Target, the pyrophosphokinase HPPK (2-amino-4-hydroxy-6-hydroxymethyldihydropteridine pyrophosphokinase) from Bacteroidaceae: MIYTISIGSNKHRKDNLALARRRLSELFPDICFSVEEETEPLFLHHSYLFSNQVARFVSDCQAKEIISLLKAIEREAGRTAEEKKQEIVRLDIDLLSCDSVIYKPEDLKRDYIVRGLKQLSPDNCG
Starting binder, a 63-residue minibinder: SPPLPDDVKTLLEFLVIIIQMQGMSREEQIAKAEKVLEQFVEQGVVPEKYRESGIERLEKLIQ

Folding the sequences together gives this model.
């Protein structure tokens, strides 16, 4: 199955994206990442900037197992109750698609996701 | 039919890109993309008035 994911952070952004890339590369050796892109939040009360990446990988794992693995990586970055209240997101990794199945299609109306995904064509990632 | 809003165009572009990753025939890609668009309309993700222009956009992107 071909999976696409988004990776985002608004706190310690460089370090938390690097953590995500390292752990994802350990789990999915063929994973390919878009270039980091800075974006403004759409729906948060605070104006914290995000750094985002999109990634693609192949796995025989089912989507439920993939989601569990992604949540485990998010937990490694940590988050306090105070950070939740302040809308601080150390690491957020979302499953976007599995083959032709799309999760959260309203979130995919944002153009930075497609910009990242275009970097992940078969020619660019092998 | 009315022109597609930019956010709907973005969603449909995402859809076509992921479908094209799967190594299907062009005919199969169009059929699958249009089926997913119908799901978006049913879910309210794409307003019903854009169904026909959405289909036209998908067929153009895949061809």
């Amino acid at each position: 199955m071909i999976y696409t994911i988004s990776i985002g952070s608004n706190k310690h952004r460089k370090d938390n994206l690097a953590l995500a890339r390292r752990r994802l590369s350990e789990l999915f050796p063929d994973i390919c990442f878009s270039v980091e892109e800075e974006t403004e939040p759409l729906f948060l009360h605070h104006s914290y900037l995000f750094s985002n990446q999109v990634a693609r990988f192949v796995s025989d794992c089912q989507a439920k197992e993939i989601i569990s693995l992604l949540k485990a990586i998010e937990r490694e970055a940590g988050r306090t109750a105070e950070e939740k209240k302040q809308e601080i997101v150390r690491l957020d990794i979302d499953l976007l698609s599995c083959d032709s199945v799309i999760y959260k299609p309203e979130d995919l109306k944002r153009d930075y996701i497609v910009r990242g995904l275009k970097q992940l064509s078969p020619d660019n990632c092998g | 039919s009315p022109p597609l809003p930019d956010d709907v165009k973005t969603l449909l572009e995402f859809l076509v890109i992921i479908i094209q990753m799967q190594g299907m025939s062009r005919e199969e890609q169009i059929a699958k993309a249009e089926k997913v668009l119908e799901q978006f309309v049913e879910q309210g993700v794409v307003p019903e008035k854009y169904r026909e222009s959405g289909i036209e956009r998908l067929e153009k992107l895949i061809q």

The binder's helix 1 supplied most of the interface, with D7, T10, L11, E13, F14, L15, I17, I18, M21 and Q22 all touching the target. K32 and F40 on helix 2 and V45 in a loop added to its edge. On the target, the site was a nonpolar surface formed largely by P105, L108, I113, V114 and L117, with I2 and I102 nearby. Charged residues bordered it: E106, K109, R110, D111 and K118. The structures and binding effects described here were all computed, and none was measured. Each round changed the best design so far, the incumbent, which at the outset was the starting binder.

The opening round tested L11T/I17Q, both on helix 1. The double mutant was expected to be a far weaker binder, so the incumbent stayed. L11 had packed against the target's P105 and K109, whereas T11 reached only L108. Q17 kept I17's contact with L117 and added K118. A likely reason for the drop is that both mutations put polar groups where nonpolar ones had met a largely nonpolar surface.

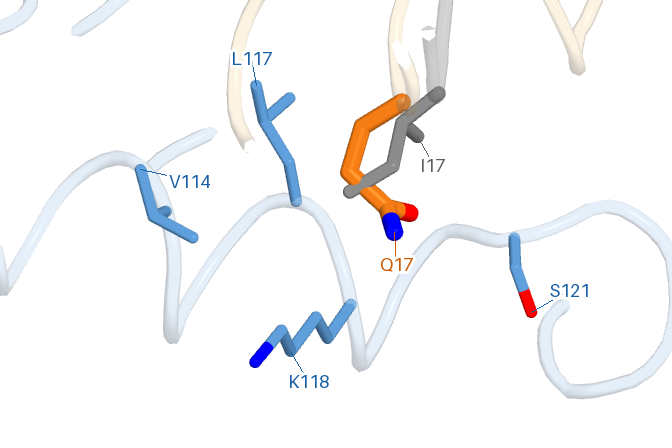
I17Q near V114, L117, K118 and S121 of the target, with the old side chain in gray, the new one in orange and the target's residues in blue. Throughout, dashed lines are the polar contacts of just the one model drawn; the description keeps to bonds found in a majority of the models.

The next round combined D7F/L11K on helix 1 with V45E in the loop. The modelled interface deteriorated severely, and the incumbent was retained. F7 still packed on K109, but without the negative charge of D7. The side chain of K11 hydrogen-bonded to the backbone of P105, yet lost L11's packing there. E45 no longer made V45's backbone hydrogen bond to K109 and sat close to the target's E106. Repulsion between those two negative charges may have contributed.

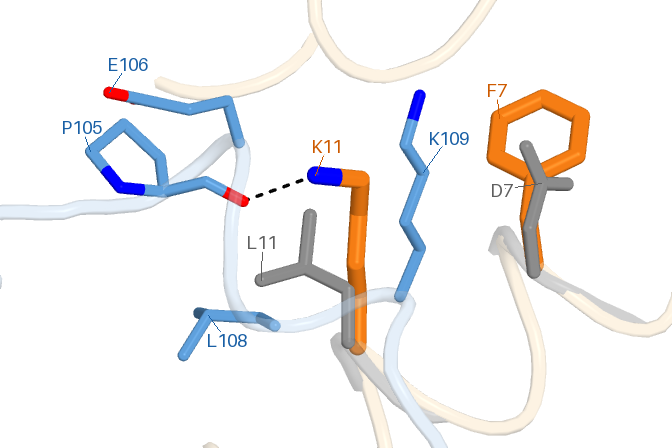
L11K and D7F beside P105, E106, L108 and K109 of the target.

E13K/F14W/I17P followed, all on helix 1. This combination was expected to reduce affinity greatly and was not adopted. E13 had formed a salt bridge with the target's K118; K13 could not, and kept only V114. W14 held most of F14's nonpolar contacts but lost S97, while P17 still touched L117. Proline is poorly suited to the middle of a helix, which may account for part of the loss, though the round cannot separate the three mutations.

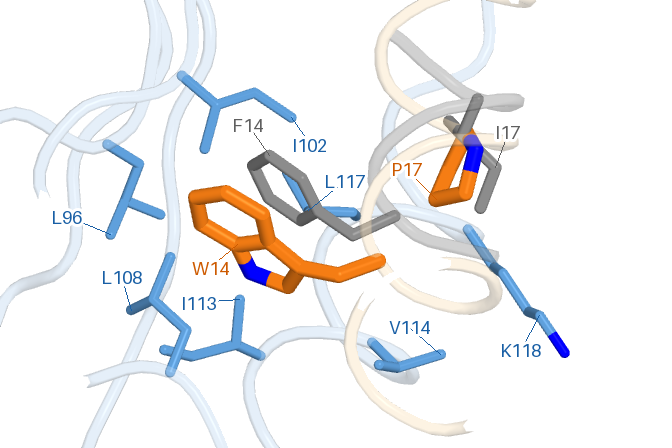
F14W and I17P near L96, I102, L108, I113, V114, L117 and K118 of the target.

D6A/E13M/I17L also fell on helix 1. The triple mutant was expected to be a stronger binder and became the incumbent. Position 6 had no steady target contact before or after. M13 gave up the salt bridge with K118 but still packed on it and on V114, and L17 kept L117 while adding K118. The gain may reflect nonpolar side chains suiting the V114 and L117 surface, but credit cannot be divided among the mutations.

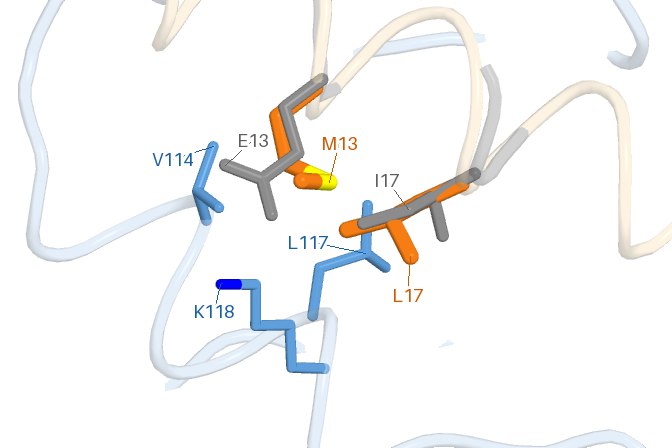
I17L and E13M against V114, L117 and K118 of the target.

T10N on helix 1 was then paired with K35E on helix 2. Predicted affinity was about the same, and the incumbent was kept. T10 had hydrogen-bonded to D111 and packed on K109, R110 and V114. The side chain of N10 hydrogen-bonded to the backbone of K109 instead, gained packing on D111 and lost V114. Neither K35 nor E35 had a steady target contact. The exchange at position 10 may simply have balanced out, as both side chains are small and polar.

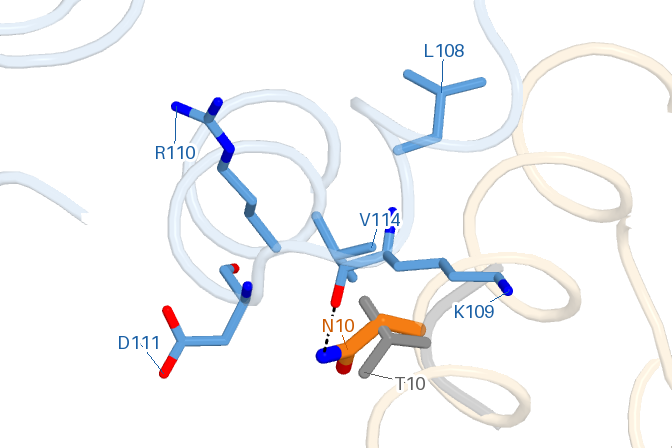
T10N among L108, K109, R110, D111 and V114 of the target.

The following round tried F14V/Q22L, again on helix 1. The modelled interface improved, and both mutations were carried forward. F14 had spread over L96, S97, I102, L108, I113 and L117; the smaller V14 kept L108, I113 and L117 and packed on V114. Q22 had touched only D99, while L22 also reached I2 and S100. Nonpolar contact between L22 and I2 may have helped. The contacts alone do not show why the smaller side chain at 14 would be favored.

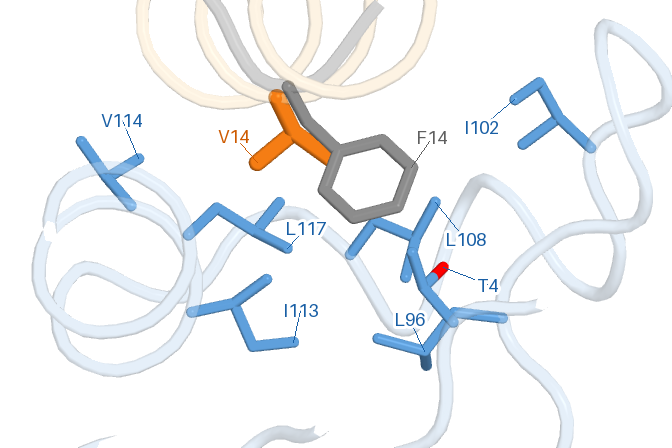
F14V near T4, L96, I102, L108, I113, V114 and L117 of the target.

L17I on helix 1 came next, together with K32R on helix 2. The pair was expected to be a weaker binder, and the incumbent stood. I17 kept L117 and K118 but lost L17's contact with V114. R32 still packed on S100 and added a hydrogen bond to it. The lost nonpolar contact with V114 is a plausible reason, although K32R was tested at the same time.

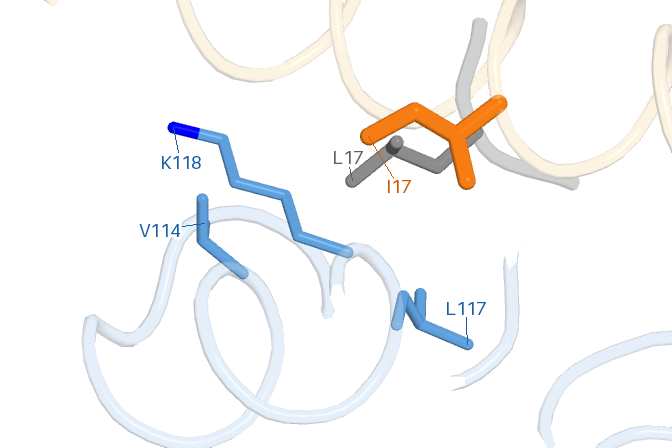
L17I beside V114, L117 and K118 of the target.

D7Q/M13F on helix 1 and V45L in the loop were introduced together. Affinity was expected to fall sharply, and none of the three was kept. Q7 replaced D7's salt bridge with K109 by a hydrogen bond. F13 held V114 and added K118. L45 still packed on P105 and E106 but lost V45's backbone hydrogen bond to K109. Losing the opposite charge beside K109 probably hurt, though it cannot be singled out as the cause.

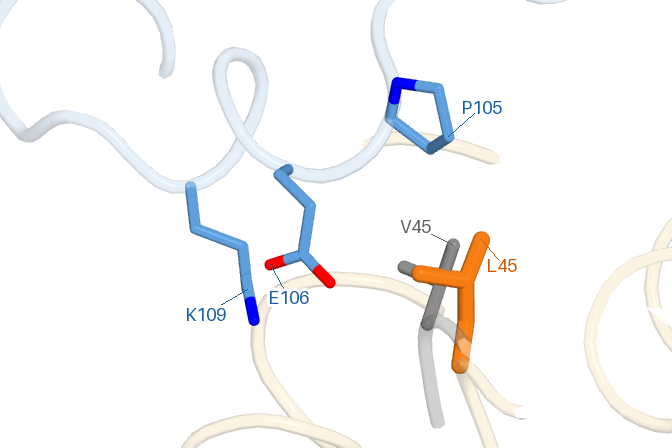
V45L near P105, E106 and K109 of the target.

Another round joined I18L/L22H on helix 1 to V45A in the loop. The modelled interface was much worse, so the incumbent remained. L18 preserved I18's contacts with S97, I102 and L117 and added T4. H22 lost S100 but kept I2 and D99. A45 retained the backbone hydrogen bond to K109 while losing E106. A more polar residue beside I2 may have been unfavorable, but these modest contact changes do not fully explain so large a drop.

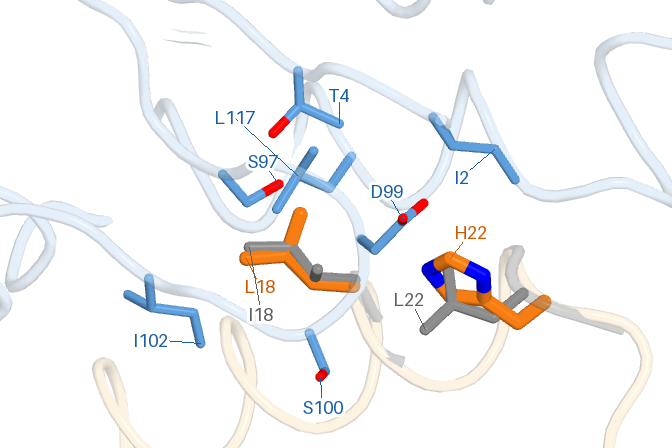
I18L and L22H around I2, T4, S97, D99, S100, I102 and L117 of the target.

D7E/L15F/L17F altered helix 1 at three positions. The result was expected to be a far weaker binder and was set aside. E7 lost the salt bridge with K109 and made only faint contact with it. F15 still packed on I102, as L15 had, and F17 exchanged L17's contact with V114 for one with S121. The bulk of phenylalanine may have fitted poorly at one or both sites.

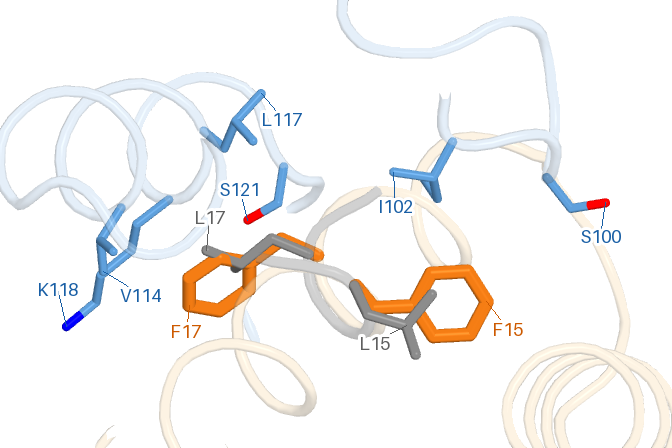
L17F and L15F near S100, I102, V114, L117, K118 and S121 of the target.

M13W/I18W on helix 1 were combined with K32S on helix 2. Binding was predicted to be far weaker, and the incumbent was unchanged. M13 had packed on V114, I18 on S97, I102 and L117, and K32 on S100. With the mutations, the model did not settle on a reliable arrangement, so no new contacts can be described. Two large tryptophans may have been too bulky for this surface, but that remains a guess.

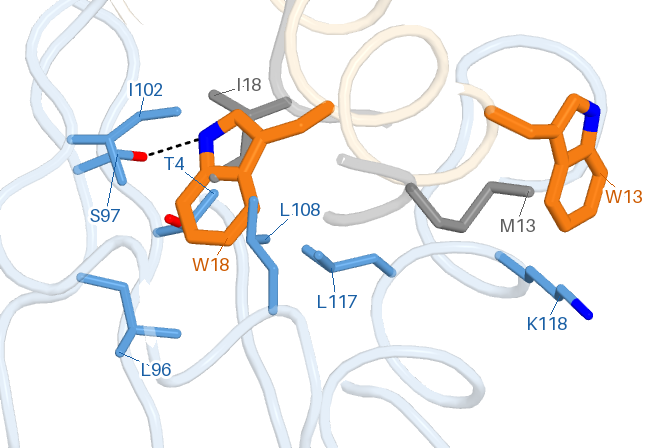
I18W and M13W near T4, L96, S97, I102, L108, L117 and K118 of the target.

L17M on helix 1 was tested with K32E on helix 2. The double mutant was expected to reduce affinity, and neither mutation was retained. M17 touched V114, L117 and K118 just as L17 had, and E32 kept S100 while gaining a hydrogen bond to it. The mutated positions therefore do not explain the result. Elsewhere, T10 lost its hydrogen bond to D111 and V14 its contact with I113, which may have mattered.

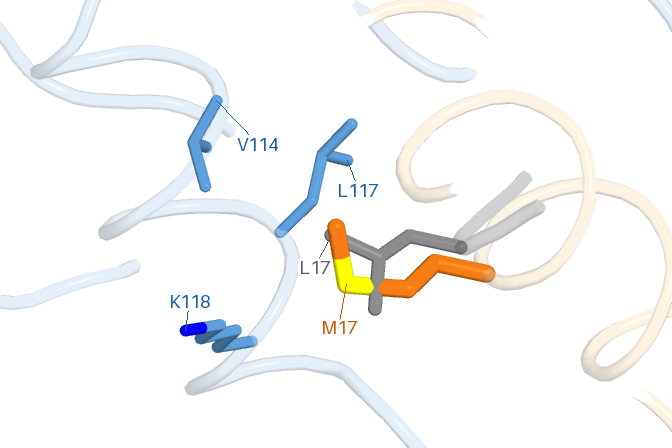
L17M against V114, L117 and K118 of the target.

L11Y on helix 1 accompanied Q43V on helix 2. A much weaker interface was predicted, and the incumbent held. Y11 lost L11's packing on P105 but gained E106, including a side-chain hydrogen bond to its backbone. V43 packed on P105, which Q43 had only grazed. Meanwhile, D7 lost both its packing and its salt bridge with K109. The loss of that charge pair may have outweighed the new contacts.

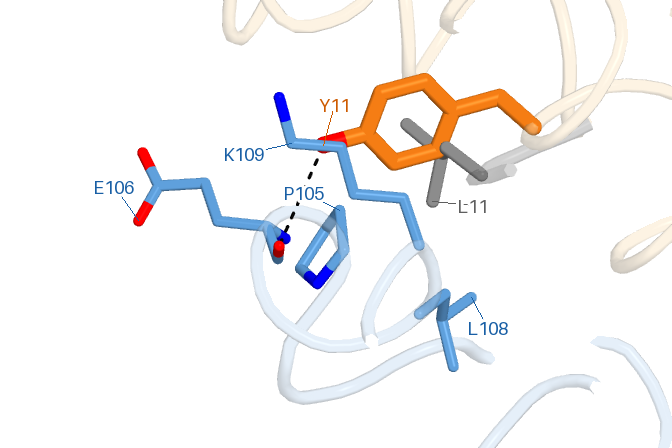
L11Y beside P105, E106, L108 and K109 of the target.

L11I/M21Y on helix 1 were joined by F40E on helix 2. The combination was expected to be a far weaker binder and was discarded. I11 kept K109 but lost P105 and L108. Y21 gave up T4 and its packing on L117, gaining S121, P122 and hydrogen bonds to the backbones of L117 and L120. E40 kept P105 but lost F40's contact with I102. Replacing an aromatic side chain with a charged one there was probably unfavorable.

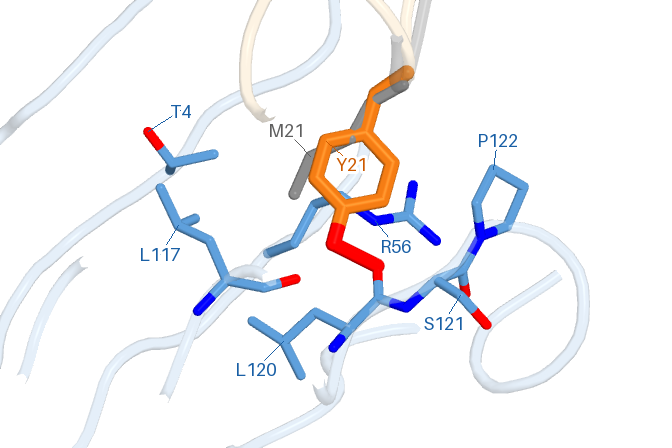
M21Y near T4, R56, L117, L120, S121 and P122 of the target.

D7E on helix 1 was paired with K32N on helix 2. The prediction showed essentially no change, and the incumbent was kept. E7 packed on K109 without D7's salt bridge, and N32 made only slight contact with S100, where K32 had packed. E7 still carried the negative charge that suits K109, which may be why the cost was small.

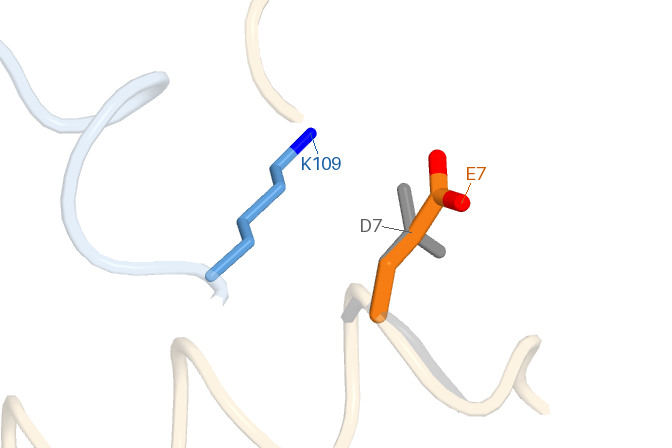
D7E beside K109 of the target.

V14Y/L17V changed neighboring parts of helix 1. The pair was expected to be a weaker binder, and the incumbent was not replaced. Y14 kept all of V14's contacts, added L96 and hydrogen-bonded to T4. V17 kept L117 but lost V114 and K118. The shorter side chain at 17 probably gave up useful nonpolar contact, and the additions at 14 did not make up for it.

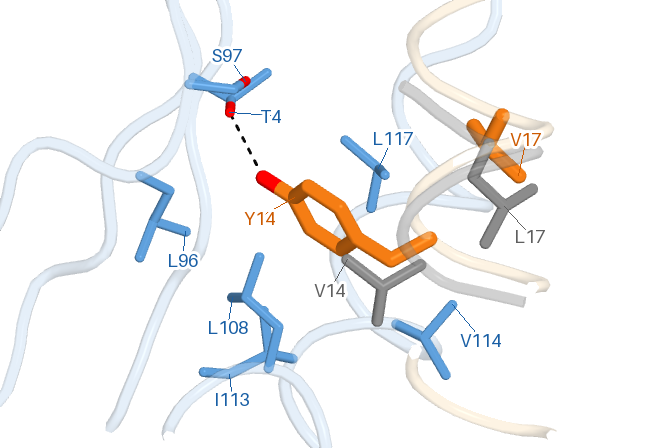
V14Y and L17V near T4, L96, S97, L108, I113, V114 and L117 of the target.

The best design overall was the starting binder with D6A, E13M, F14V, I17L and Q22L, and it is predicted to bind more strongly than the start: SPPLPADVKTLLMVLVLIIQMLGMSREEQIAKAEKVLEQFVEQGVVPEKYRESGIERLEKLIQ

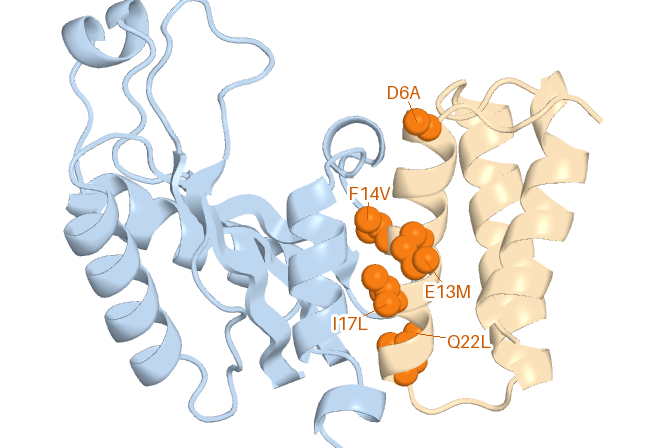
The whole final complex, with the target in pale blue, the binder in pale orange and the side chains that differ from the start shown as orange spheres.

For this target, the predictions favor a binder helix that lays nonpolar side chains of moderate size over P105, L108, I113, V114 and L117. Position 17 gives the most consistent lesson: leucine was part of an improved set, while sets carrying glutamine, proline, isoleucine, phenylalanine, methionine or valine there all fared worse, though always with other mutations. Leucine at 11 is also favored, since every set that replaced it lost heavily. Methionine at 13, valine at 14 and leucine at 22 belonged to improved sets, but their separate shares are unknown. Larger aromatics at 13, 15, 17 and 18 appeared only in weaker sets and are best approached with caution.

Around this nonpolar center, polarity should match the target. A negative charge at 7 suits K109: aspartate can form a salt bridge, and glutamate was tolerated in one pairing. A small polar residue at 10 can meet K109 and D111, with threonine and asparagine predicted to be about equal. In the loop, valine at 45 is the safest choice, packing on P105 while its backbone hydrogen-bonds to K109; a negative charge there would face E106. F40 on helix 2 is likewise best left nonpolar. K32 looks less critical, since asparagine there came with little predicted change. The predictions advise against placing polar or charged side chains over the nonpolar surface, proline within the helix, or bulk where a leucine already fits.